# Fitting an antibody to a DUF4352 domain

How does an antibody grip a surface crowded with charge? This site on a DUF4352 domain-containing protein from Paludibaculum consists of strands and loops rich in acidic side chains, with basic and nonpolar ones among them. A charged group gives up water when it is buried, and a binder must repay that cost.

Target sequence: MKWWLLAFITLASLFLCAAQDQRKQKGALLNVVECKAVRHEDSILLDAKLRNDGEDTIKNVVLTIYFVGPGKKVVATRKTDIDATDIEPGGEAEISLETPFPARTIALRFETRTRMERWIDLKNDGPFPIE

Starting antibody variable domains: VH: QVQLQQSGAELARPGASVKLSCKATGYTFTSRSMQWVKQRPGQGMEWIGAIHPYTDFTRYTQKFKGKATLTADKSSSTAFMQLRSLASEDSAVYYCARYYFGNTSDVLDYWGQGTTLTVSS VL: QAVVTQESALTTSPGETVTLTCRSSTGAIGEYDDANWVQEKPDHLFTGLIGGTSNRVPGVPARFSGSLIGDKAALTITGAQTEDEAIYFCALKGAQTWVFGGGTKLTVL

Predicted structure:
């Protein structure tokens, strides 16, 4: 492997990491510790819990819900905030959502960020099958 | 037509418990969740929590965890809220409201007439 | 916890256009939550008017409309009528809870 090629690859990787770090919520880690998704008639009923597994209190969390169809195709997306409650380290936030069933949805996947559009790392983000 | 009929006014002593009811007619009771709201003069309106009668999934505002317990009886199409350890700040009018959503909207479309709770020594 | 702020009172006249506003302490209303408008008439008569920020509940008169104006949600009554005298609550829905504003008392003289 040539040294200058390694240097270019390393430099590009550092630039991408720095850009993502500017957009990432420092010290924040959420974990989906429970998720129950049930279809009833024309709706999806979601009951889930997020735990703060990070070191800092997390504020102003925005949840993105991806409705996933066959072939891992996203068929719909919904963004909502997690009620403006601070989530202390080791604390939990509960999510309860009642929403129309998007056609062809078979699972849910989650993503979290702050209202300021900083990413929050999320463990166990799906896919969660709809029962 | 959708109607939510709430139980009558309650008078209670501090430390007691009360169970309020909300009977739903005019729609399939298990198709939508039932929400509960507290209204005090000068304090505005506070959302207490919700129950979905199909799953019995419940959720509560942090303030009401441990204070309120929501249940539903499918056979009578009735939702219930129990309030425990009553204090003067629990004196209020309590409403049930149906959560409705269509293709594009989420709304509390139908409301019960309210139940007045008075907690006095 | 979010705080939802509304005008405490507004006065209008029959035939006028009036706009009620709703602001969240956590930031702009829209992408992550939606505004709902509920009307309270005398004797605790509550009726849902607008859901999803801009969608009229079926049966609600067309003079009621919902929108976003900058960071705020708005309820506009185009051509106010005397029966529109009521208290109007803004409520925000997120993933967990509803948060209500203090309500705007609308007087139509």
């Amino acid at each position: 492997m040539k040294w200058w090629l390694l240097a270019f690859i390393t430099l590009a990787s550092l630039f991408l990491c720095a850009a993502q770090d500017q957009r990432k919520q420092k010290g924040a880690l959420l974990n989906v510790v429970e998720c129950k998704a049930v279809r009833h008639e024309d709706s999806i009923l979601l009951d889930a819990k997020l735990r703060n597994d990070g070191e800092d209190t997390i504020k102003n969390v925005v949840l993105t819900i991806y409705f996933v169809g066959p072939g891992k195709k996203v068929v719909a997306t919904r963004k909502t905030d997690i009620d403006a409650t601070d989530i202390e380290p080791g604390g939990e936030a509960e999510i309860s959502l009642e929403t129309p069933f998007p056609a062809r949805t078979i699972a849910l996947r989650f993503e979290t960020r702050t209202r300021m559009e900083r990413w929050i790392d999320l463990k166990n983000d799906g896919p969660f099958p709809i029962e | 037509q959708v109607q939510l009929q709430q139980s009558g006014a309650e008078l209670a002593r501090p430390g007691a418990s009360v169970k309020l009811s909300c009977k739903a007619t005019g729609y399939t009771f298990t198709s939508r969740s039932m929400q509960w709201v507290k209204q005090r003069p000068g304090q505005g309106m506070e959302w207490i929590g919700a129950i979905h009668p199909y799953t019995d999934f419940t959720r509560y505002t942090q303030k009401f965890k441990g204070k309120a317990t929501l249940t539903a009886d499918k056979s009578s199409s009735t939702a219930f809220m129990q309030l425990r350890s009553l204090a003067s700040e629990d004196s209020a009018v309590y409403y049930c409201a149906r959560y409705y959503f269509g293709n594009t909207s989420d709304v509390l479309d139908y409301w019960g007439q309210g139940t007045t709770l008075t907690v006095s020594s | 916890q979010a705080v939802v702020t509304q005008e405490s009172a507004l006065t209008t006249s029959p035939g006028e256009t009036v706009t009620l506003t709703c602001r969240s302490s956590t930031g702009a209303i829209g992408e992550y939550d939606d505004a709902n408008w509920v009307q309270e008439k005398p004797d605790h008569l509550f009726t849902g008017l607008i859901g999803g920020t801009s969608n009229r509940v079926p049966g609600v008169p067309a003079r009621f409309s919902g929108s976003l104006i900058g960071d705020k949600a708005a309820l506009t009554i185009t051509g106010a009528q005397t029966e529109d005298e009521a208290i109007y609550f803004c409520a925000l829905k997120g993933a967990q809870t509803w948060v209500f504003g203090g309500g705007t008392k609308l007087t139509v003289l």

All structures and binding outcomes here come from computation, and none was measured. Residues are numbered sequentially along each chain, not by an antibody convention.

At the start, the heavy-chain loops cover target H40, L45 and E98 through P100, while the light-chain loops meet the target around T80, D83, E94 and R115. Each mutant is made from the best design so far and compared with it.

## Heavy-chain Y to H at position 99

What happens when this CDR-H3 ring becomes smaller and more polar?

Prediction: Affinity is expected to stay about the same, and the starting design is kept. Heavy-chain Y99 rests against target E98 and hydrogen-bonds to its backbone, whereas H99 has no steady contact. Heavy-chain S33 and H52 also lose their hydrogen bonds to that glutamate. A new salt bridge from heavy-chain R32 to target E41 may compensate.

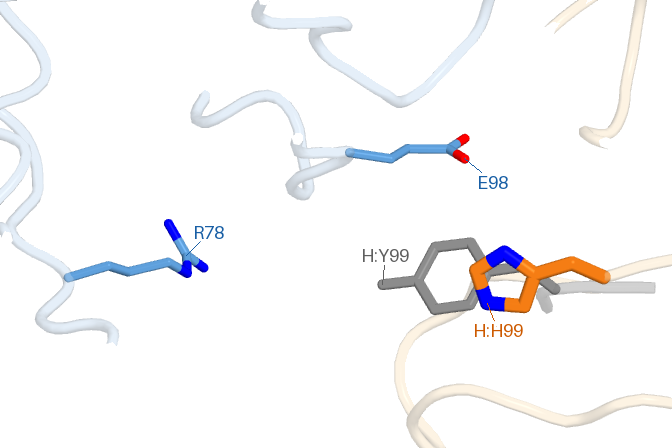
Heavy-chain Y to H at position 99, with the old side chain gray, the new one orange, and target R78 and E98 blue. Each close-up shows one of several predicted models, with close polar atoms joined by dashes; the text goes by what most predictions agree on, which may be fewer bonds.

## Heavy-chain F to D at position 57 and Y to F at position 99

What if one ring becomes an acid and another sheds its hydroxyl?

Prediction: The pair is predicted to improve binding greatly, and both mutations are carried forward. Heavy-chain F99 still lies against target E98, without the hydrogen bond. Heavy-chain D57 gives up the old ring's contacts with target K36, L45 and D47, and puts its negative charge near that last acid.

These local changes hardly explain the gain. It may come from new salt bridges elsewhere, joining light-chain D33 to target R115 and light-chain D34 to target R78.

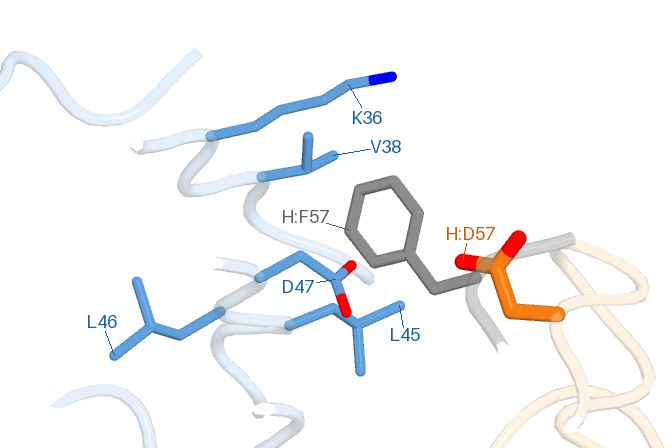
Heavy-chain F to D at position 57, with target K36, L45 and D47.

## Light-chain E to S at position 31, G to V at position 94 and Q to G at position 96

How does the interface respond to losing a charge and relocating a glycine?

Prediction: This mutant scores below the best design so far and is dropped. Light-chain positions 31 and 94 only graze the target before and after. Light-chain Q96, however, hydrogen-bonds to target D83 and E94 and lies against I95, and glycine keeps none of those interactions. That loss is a plausible cause, though it is not isolated.

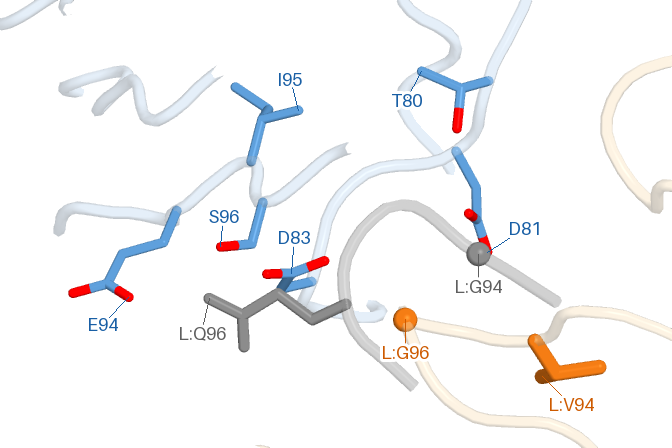
Light-chain Q to G at position 96 and G to V at position 94, with target D81, D83, E94 and I95.

## Heavy-chain T to Q at position 55; light-chain D to Q at position 33 and T to H at position 97

Do larger polar side chains change the fit?

Prediction: Modelled binding hardly moves, so none is kept. Heavy-chain Q55 reaches target H40, where threonine only brushed target L45. Light-chain Q33 trades a salt bridge with target R115 for contact and a backbone hydrogen bond with D81. Light-chain H97 loses threonine's hydrogen bonds to target D83. Gains and losses may cancel.

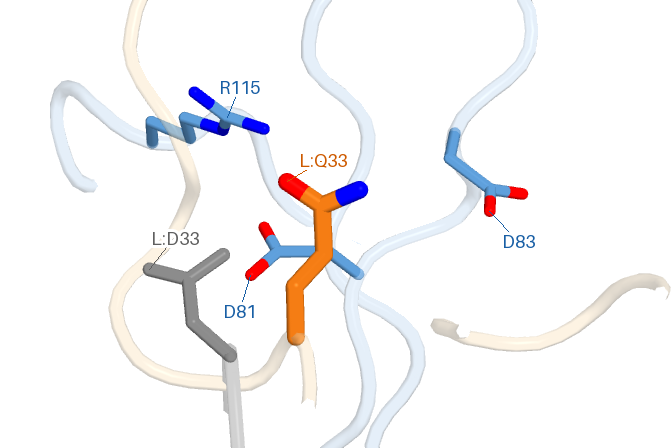
Light-chain D to Q at position 33, with target D81, D83 and R115.

## Light-chain Y to G at position 32 and Q to E at position 96

What follows from removing a ring and turning an amide into an acid?

Prediction: The mutations are expected to reduce affinity sharply and are discarded. Beforehand, light-chain Y32 touches target V62, K79, T80 and R115, and light-chain Q96 hydrogen-bonds to target E94. The mutant cannot be placed reliably on the target, so its contacts are unknown. Repulsion between the glutamates is conceivable, but neither mutation can be singled out.

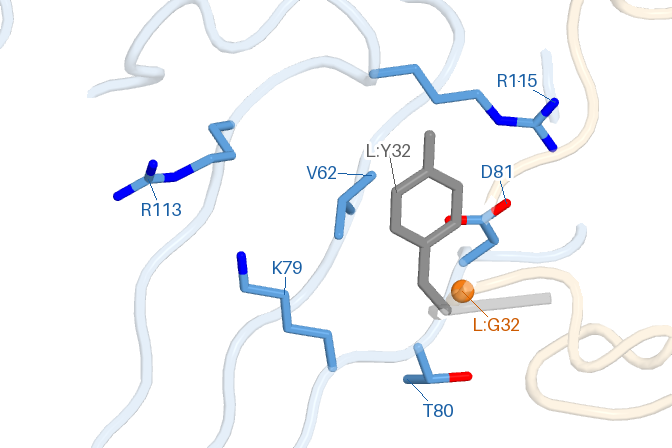
Light-chain Y to G at position 32, with target V62, K79, T80, D81 and R115.

## Heavy-chain Y to N at position 54

What does a small amide do in place of this CDR-H2 ring?

Prediction: It is predicted to impair binding severely, so tyrosine stays. Heavy-chain Y54 sits against target H40, which asparagine scarcely reaches. Heavy-chain T55 picks up contact with that histidine, but hydrogen bonds from heavy-chain T30 to target H40 and heavy-chain H52 to target E98 disappear. This lone mutation suggests that the ring both supplies contact and positions its neighbours.

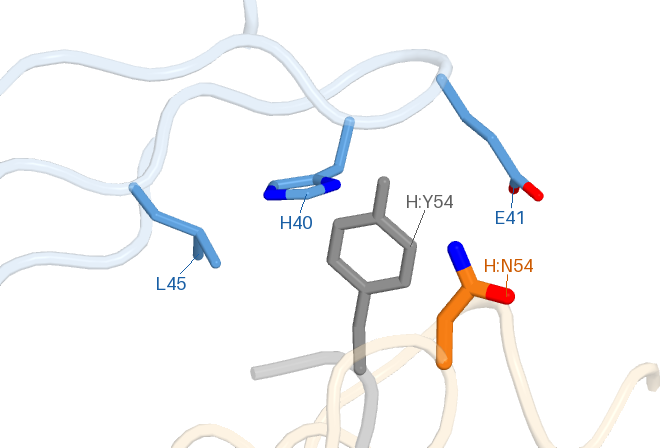
Heavy-chain Y to N at position 54, with target H40, E41 and L45.

## Heavy-chain D to I at position 57; light-chain Y to G at position 32 and D to Q at position 33

What if the same light-chain ring is removed while two acids become neutral?

Prediction: The combination is expected to enhance affinity and becomes the best design so far. Heavy-chain I57 lies against target D47, and light-chain Q33 against target D81, each replacing an acid that faced an acid. Light-chain G32 loses the ring's contacts but keeps its backbone hydrogen bond to target D81. Heavy-chain R59 gains salt bridges to target D47 and E94.

Relief of repulsion plausibly outweighs the missing ring and the lost bridge to target R115, although the mutations share the credit.

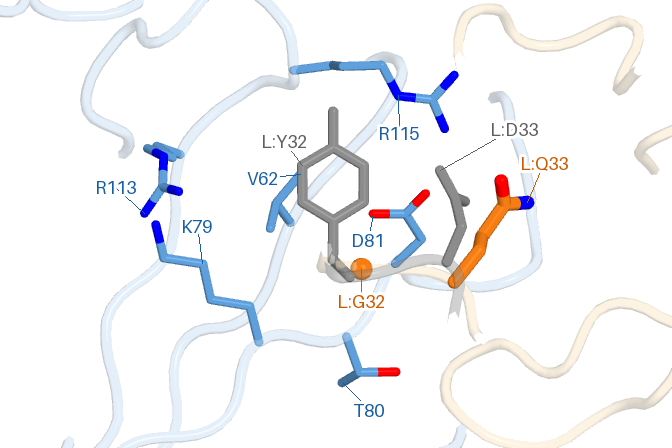
Light-chain Y to G at position 32 and D to Q at position 33, with target K79, T80, D81 and R115.

## Heavy-chain D to R at position 106; light-chain G to R at position 94

Does a largely acidic site respond to extra arginines?

Prediction: The mutant scores level with the best design so far and is not adopted. Light-chain R94 contacts target D83 and hydrogen-bonds to the I82 backbone, where glycine made only glancing contact. Heavy-chain R106, though, replaces a salt bridge to target R78 with contact between like charges, perhaps offsetting that gain.

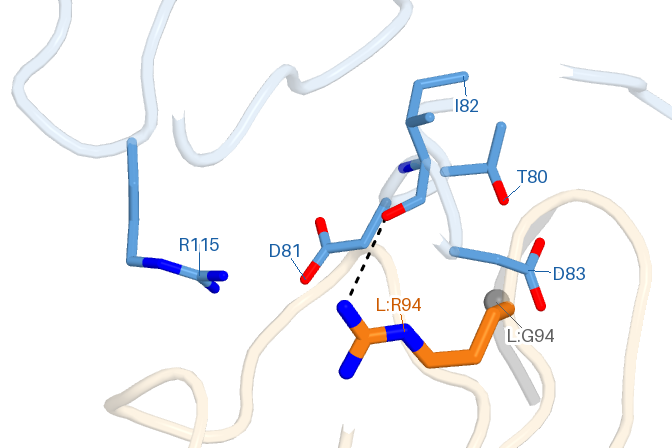
Light-chain G to R at position 94, with target D81, I82 and D83.

## Heavy-chain H to F at position 52; light-chain A to G at position 95

How much do a ring's polarity and a methyl group matter?

Prediction: Together these mutations are predicted to impair binding greatly, and both are rejected. Heavy-chain F52 keeps histidine's contact with target E98 but loses L45. Light-chain G95 loses alanine's contact with target I82 and I95, along with some backbone hydrogen bonds. Poorer nonpolar contact at either position could be responsible.

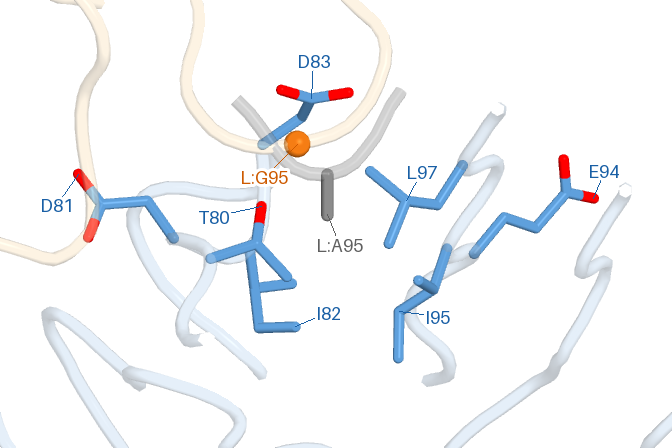
Light-chain A to G at position 95, with target T80, D81, I82, D83 and I95.

## Heavy-chain F to I at position 101; light-chain E to A at position 31

What comes of exchanging a ring for a branched chain and trimming away an acid?

Prediction: Expected affinity falls, and the pair is set aside. Heavy-chain F101 spans target D42, S43 and E98 through P100, while isoleucine reaches only E98 and P100. Light-chain E31 by now forms a salt bridge with target K79, which alanine cannot make. Both losses may contribute.

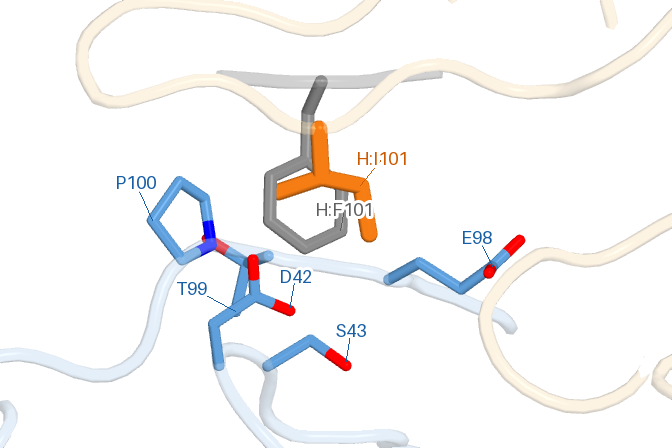
Heavy-chain F to I at position 101, with target D42, S43, E98, T99 and P100.

## Heavy-chain R to H at position 59

How does histidine compare with arginine here?

Prediction: Histidine is predicted to improve binding and is carried forward. Heavy-chain R59 forms salt bridges with target D47 and E94; H59 hydrogen-bonds to both and preserves contact with target S96. Perhaps the compact ring satisfies the same partners at a lower cost in shed water and lost flexibility.

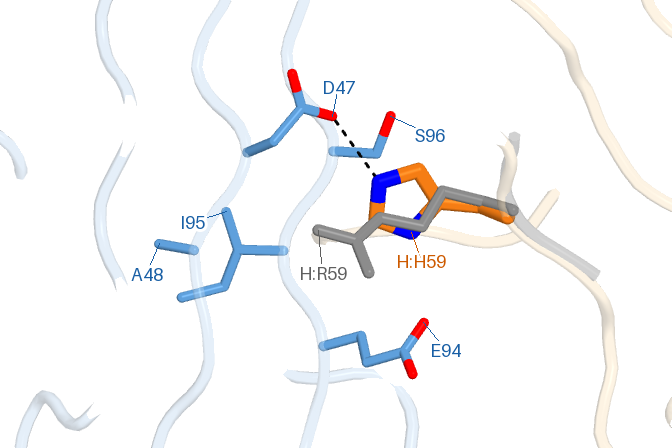
Heavy-chain R to H at position 59, with target D47, E94 and S96.

## Heavy-chain S to T at position 31, H to Y at position 59 and D to Y at position 106

What does added bulk in each heavy-chain binding loop bring?

Prediction: This mutant scores far below the best design so far and is dropped. Heavy-chain T31, like serine, only skims the target. Heavy-chain Y59 keeps the hydrogen bond to target D47 but loses the one to E94, which also loses its salt bridge with heavy-chain K65. Heavy-chain Y106 contacts target R78, T99 and P100 but forfeits aspartate's salt bridge. The new contacts apparently fail to repay these losses.

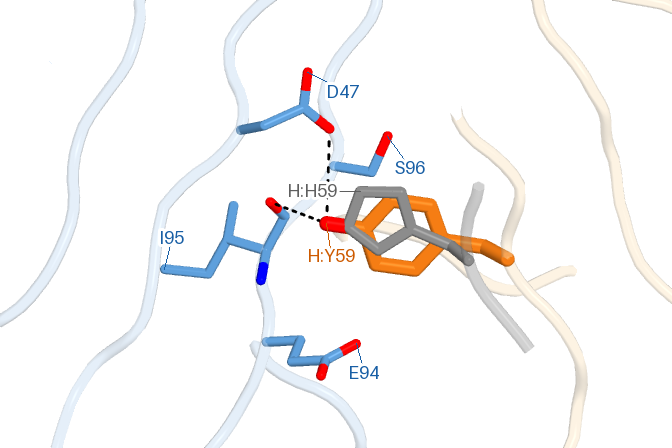
Heavy-chain H to Y at position 59, with target D47, E94 and S96.

## Heavy-chain T to L at position 104

Does a more hydrophobic CDR-H3 make a difference?

Prediction: Computed affinity is essentially unchanged, and threonine remains. Neither side chain holds a steady contact with the target, which probably explains the indifference.

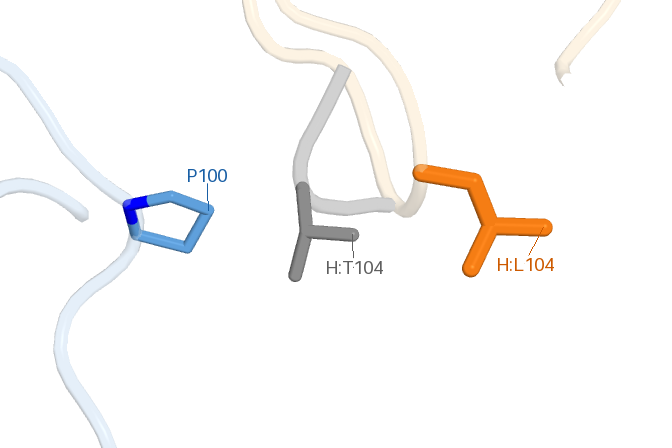
Heavy-chain T to L at position 104, with target P100.

## Light-chain G to N at position 32

What happens when this position has a side chain again?

Prediction: Binding is expected to be similar, so glycine stays. Light-chain N32 keeps the backbone hydrogen bond to target D81 and adds contact with V62. Meanwhile, light-chain A28 loses its hydrogen bond to target R115, and light-chain Q33 its contact with target D81. The exchange appears roughly even.

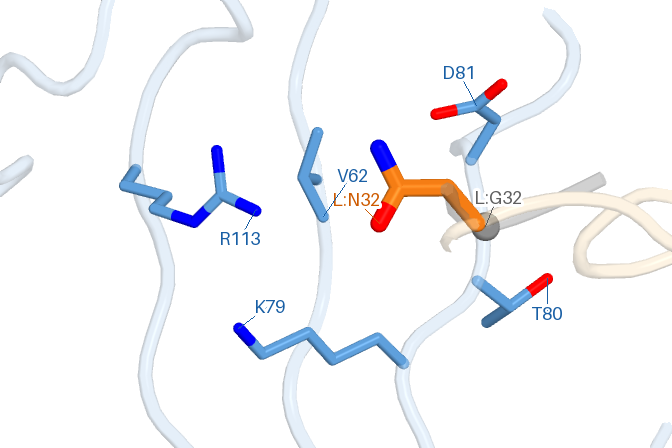
Light-chain G to N at position 32, with target V62, K79 and D81.

## Heavy-chain Y to Q at position 54; light-chain A to Q at position 95

How does glutamine fare in place of both a large residue and a small one?

Prediction: The pair is expected to reduce affinity greatly and is not kept. Heavy-chain Q54 still meets target H40. Light-chain Q95 retains most of alanine's contacts and adds side-chain hydrogen bonds to target D83 and the E94 and S96 backbone. Those contacts do not explain the drop. Elsewhere, heavy-chain I57 and H59 lose interactions with target D47, and the earlier asparagine mutant suggests that removing the tyrosine is costly.

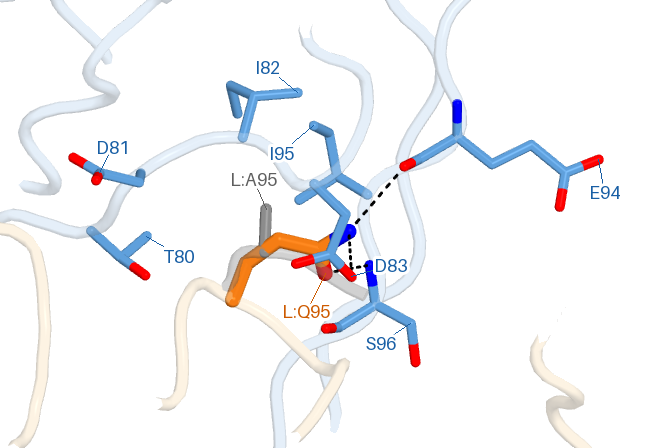
Light-chain A to Q at position 95, with target I82, D83, E94, I95 and S96.

## Heavy-chain I to R at position 57 and F to I at position 101; light-chain T to Y at position 97

What results from adding a positive charge, removing one ring and introducing another?

Prediction: Modelled binding is much weaker, and the best design so far stands. Heavy-chain R57 adds a salt bridge to isoleucine's contact with target D47. However, heavy-chain I101 again misses target D42 and S43, and light-chain Y97 abandons threonine's hydrogen bonds to target D83 for contacts with D81 and A84. These losses may dominate, but no mutation is tested alone.

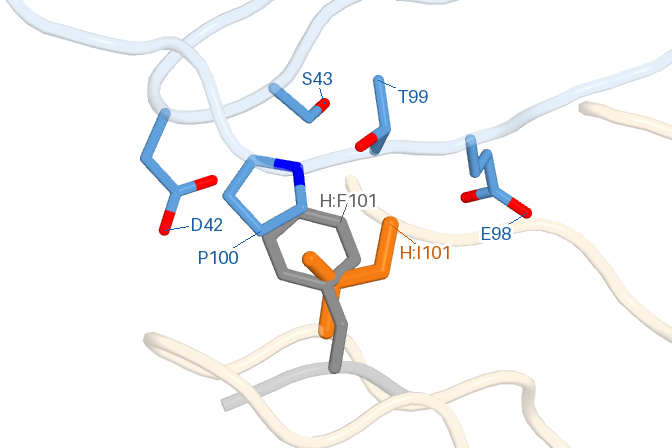
Heavy-chain F to I at position 101, with target D42, S43 and E98 through P100.

## The resulting design

The overall best is the mutant that introduces heavy-chain H59: VH: QVQLQQSGAELARPGASVKLSCKATGYTFTSRSMQWVKQRPGQGMEWIGAIHPYTDITHYTQKFKGKATLTADKSSSTAFMQLRSLASEDSAVYYCARFYFGNTSDVLDYWGQGTTLTVSS VL: QAVVTQESALTTSPGETVTLTCRSSTGAIGEGQDANWVQEKPDHLFTGLIGGTSNRVPGVPARFSGSLIGDKAALTITGAQTEDEAIYFCALKGAQTWVFGGGTKLTVL

Relative to the start, its heavy-chain mutations are F to I at position 57, R to H at position 59 and Y to F at position 99. Its light-chain mutations are Y to G at position 32 and D to Q at position 33. It scores far above the starting design, and its interface is predicted with confidence.

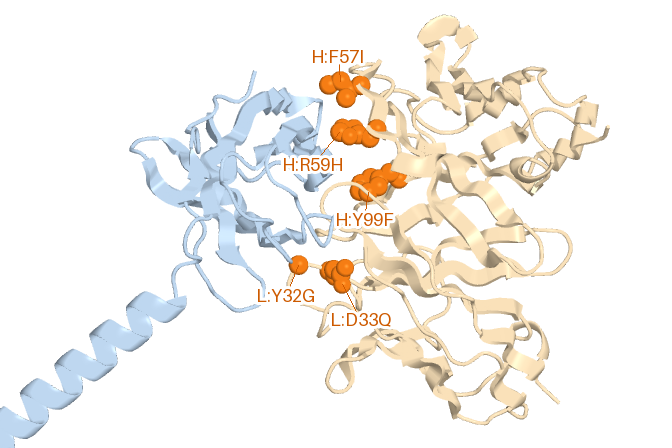
The final complex, with the target pale blue, the antibody pale orange and side chains that differ from the start as orange spheres.

## What does this target want?

On the heavy-chain side, the predictions favor aromatic rings: most clearly Y54 against target H40 and, less directly, F101 across target D42, S43 and E98 through P100. Heavy-chain S33, H52 and F99 surround target E98 with hydrogen bonds and ring contacts. Near target D47 and E94, they favor nonpolar heavy-chain I57 and the compact, hydrogen-bonding heavy-chain H59.

On the light-chain side, they favor small A95 against target I82 and I95, with neutral, polar light-chain Q96 and T97 bonding to target E94 and D83. Light-chain position 32 holds target D81 through its backbone and can be small, with neutral light-chain Q33 beside it. Much of this evidence comes from combined mutations.

The predictions generally favor neutral partners beside target D47 and D81, while keeping the salt bridges from heavy-chain D106 to target R78 and light-chain E31 to target K79. They argue against removing the rings at heavy-chain positions 54 and 101, disturbing light-chain positions 95 through 97, or assuming that extra bulk, positive charge or hydrogen bonds will help.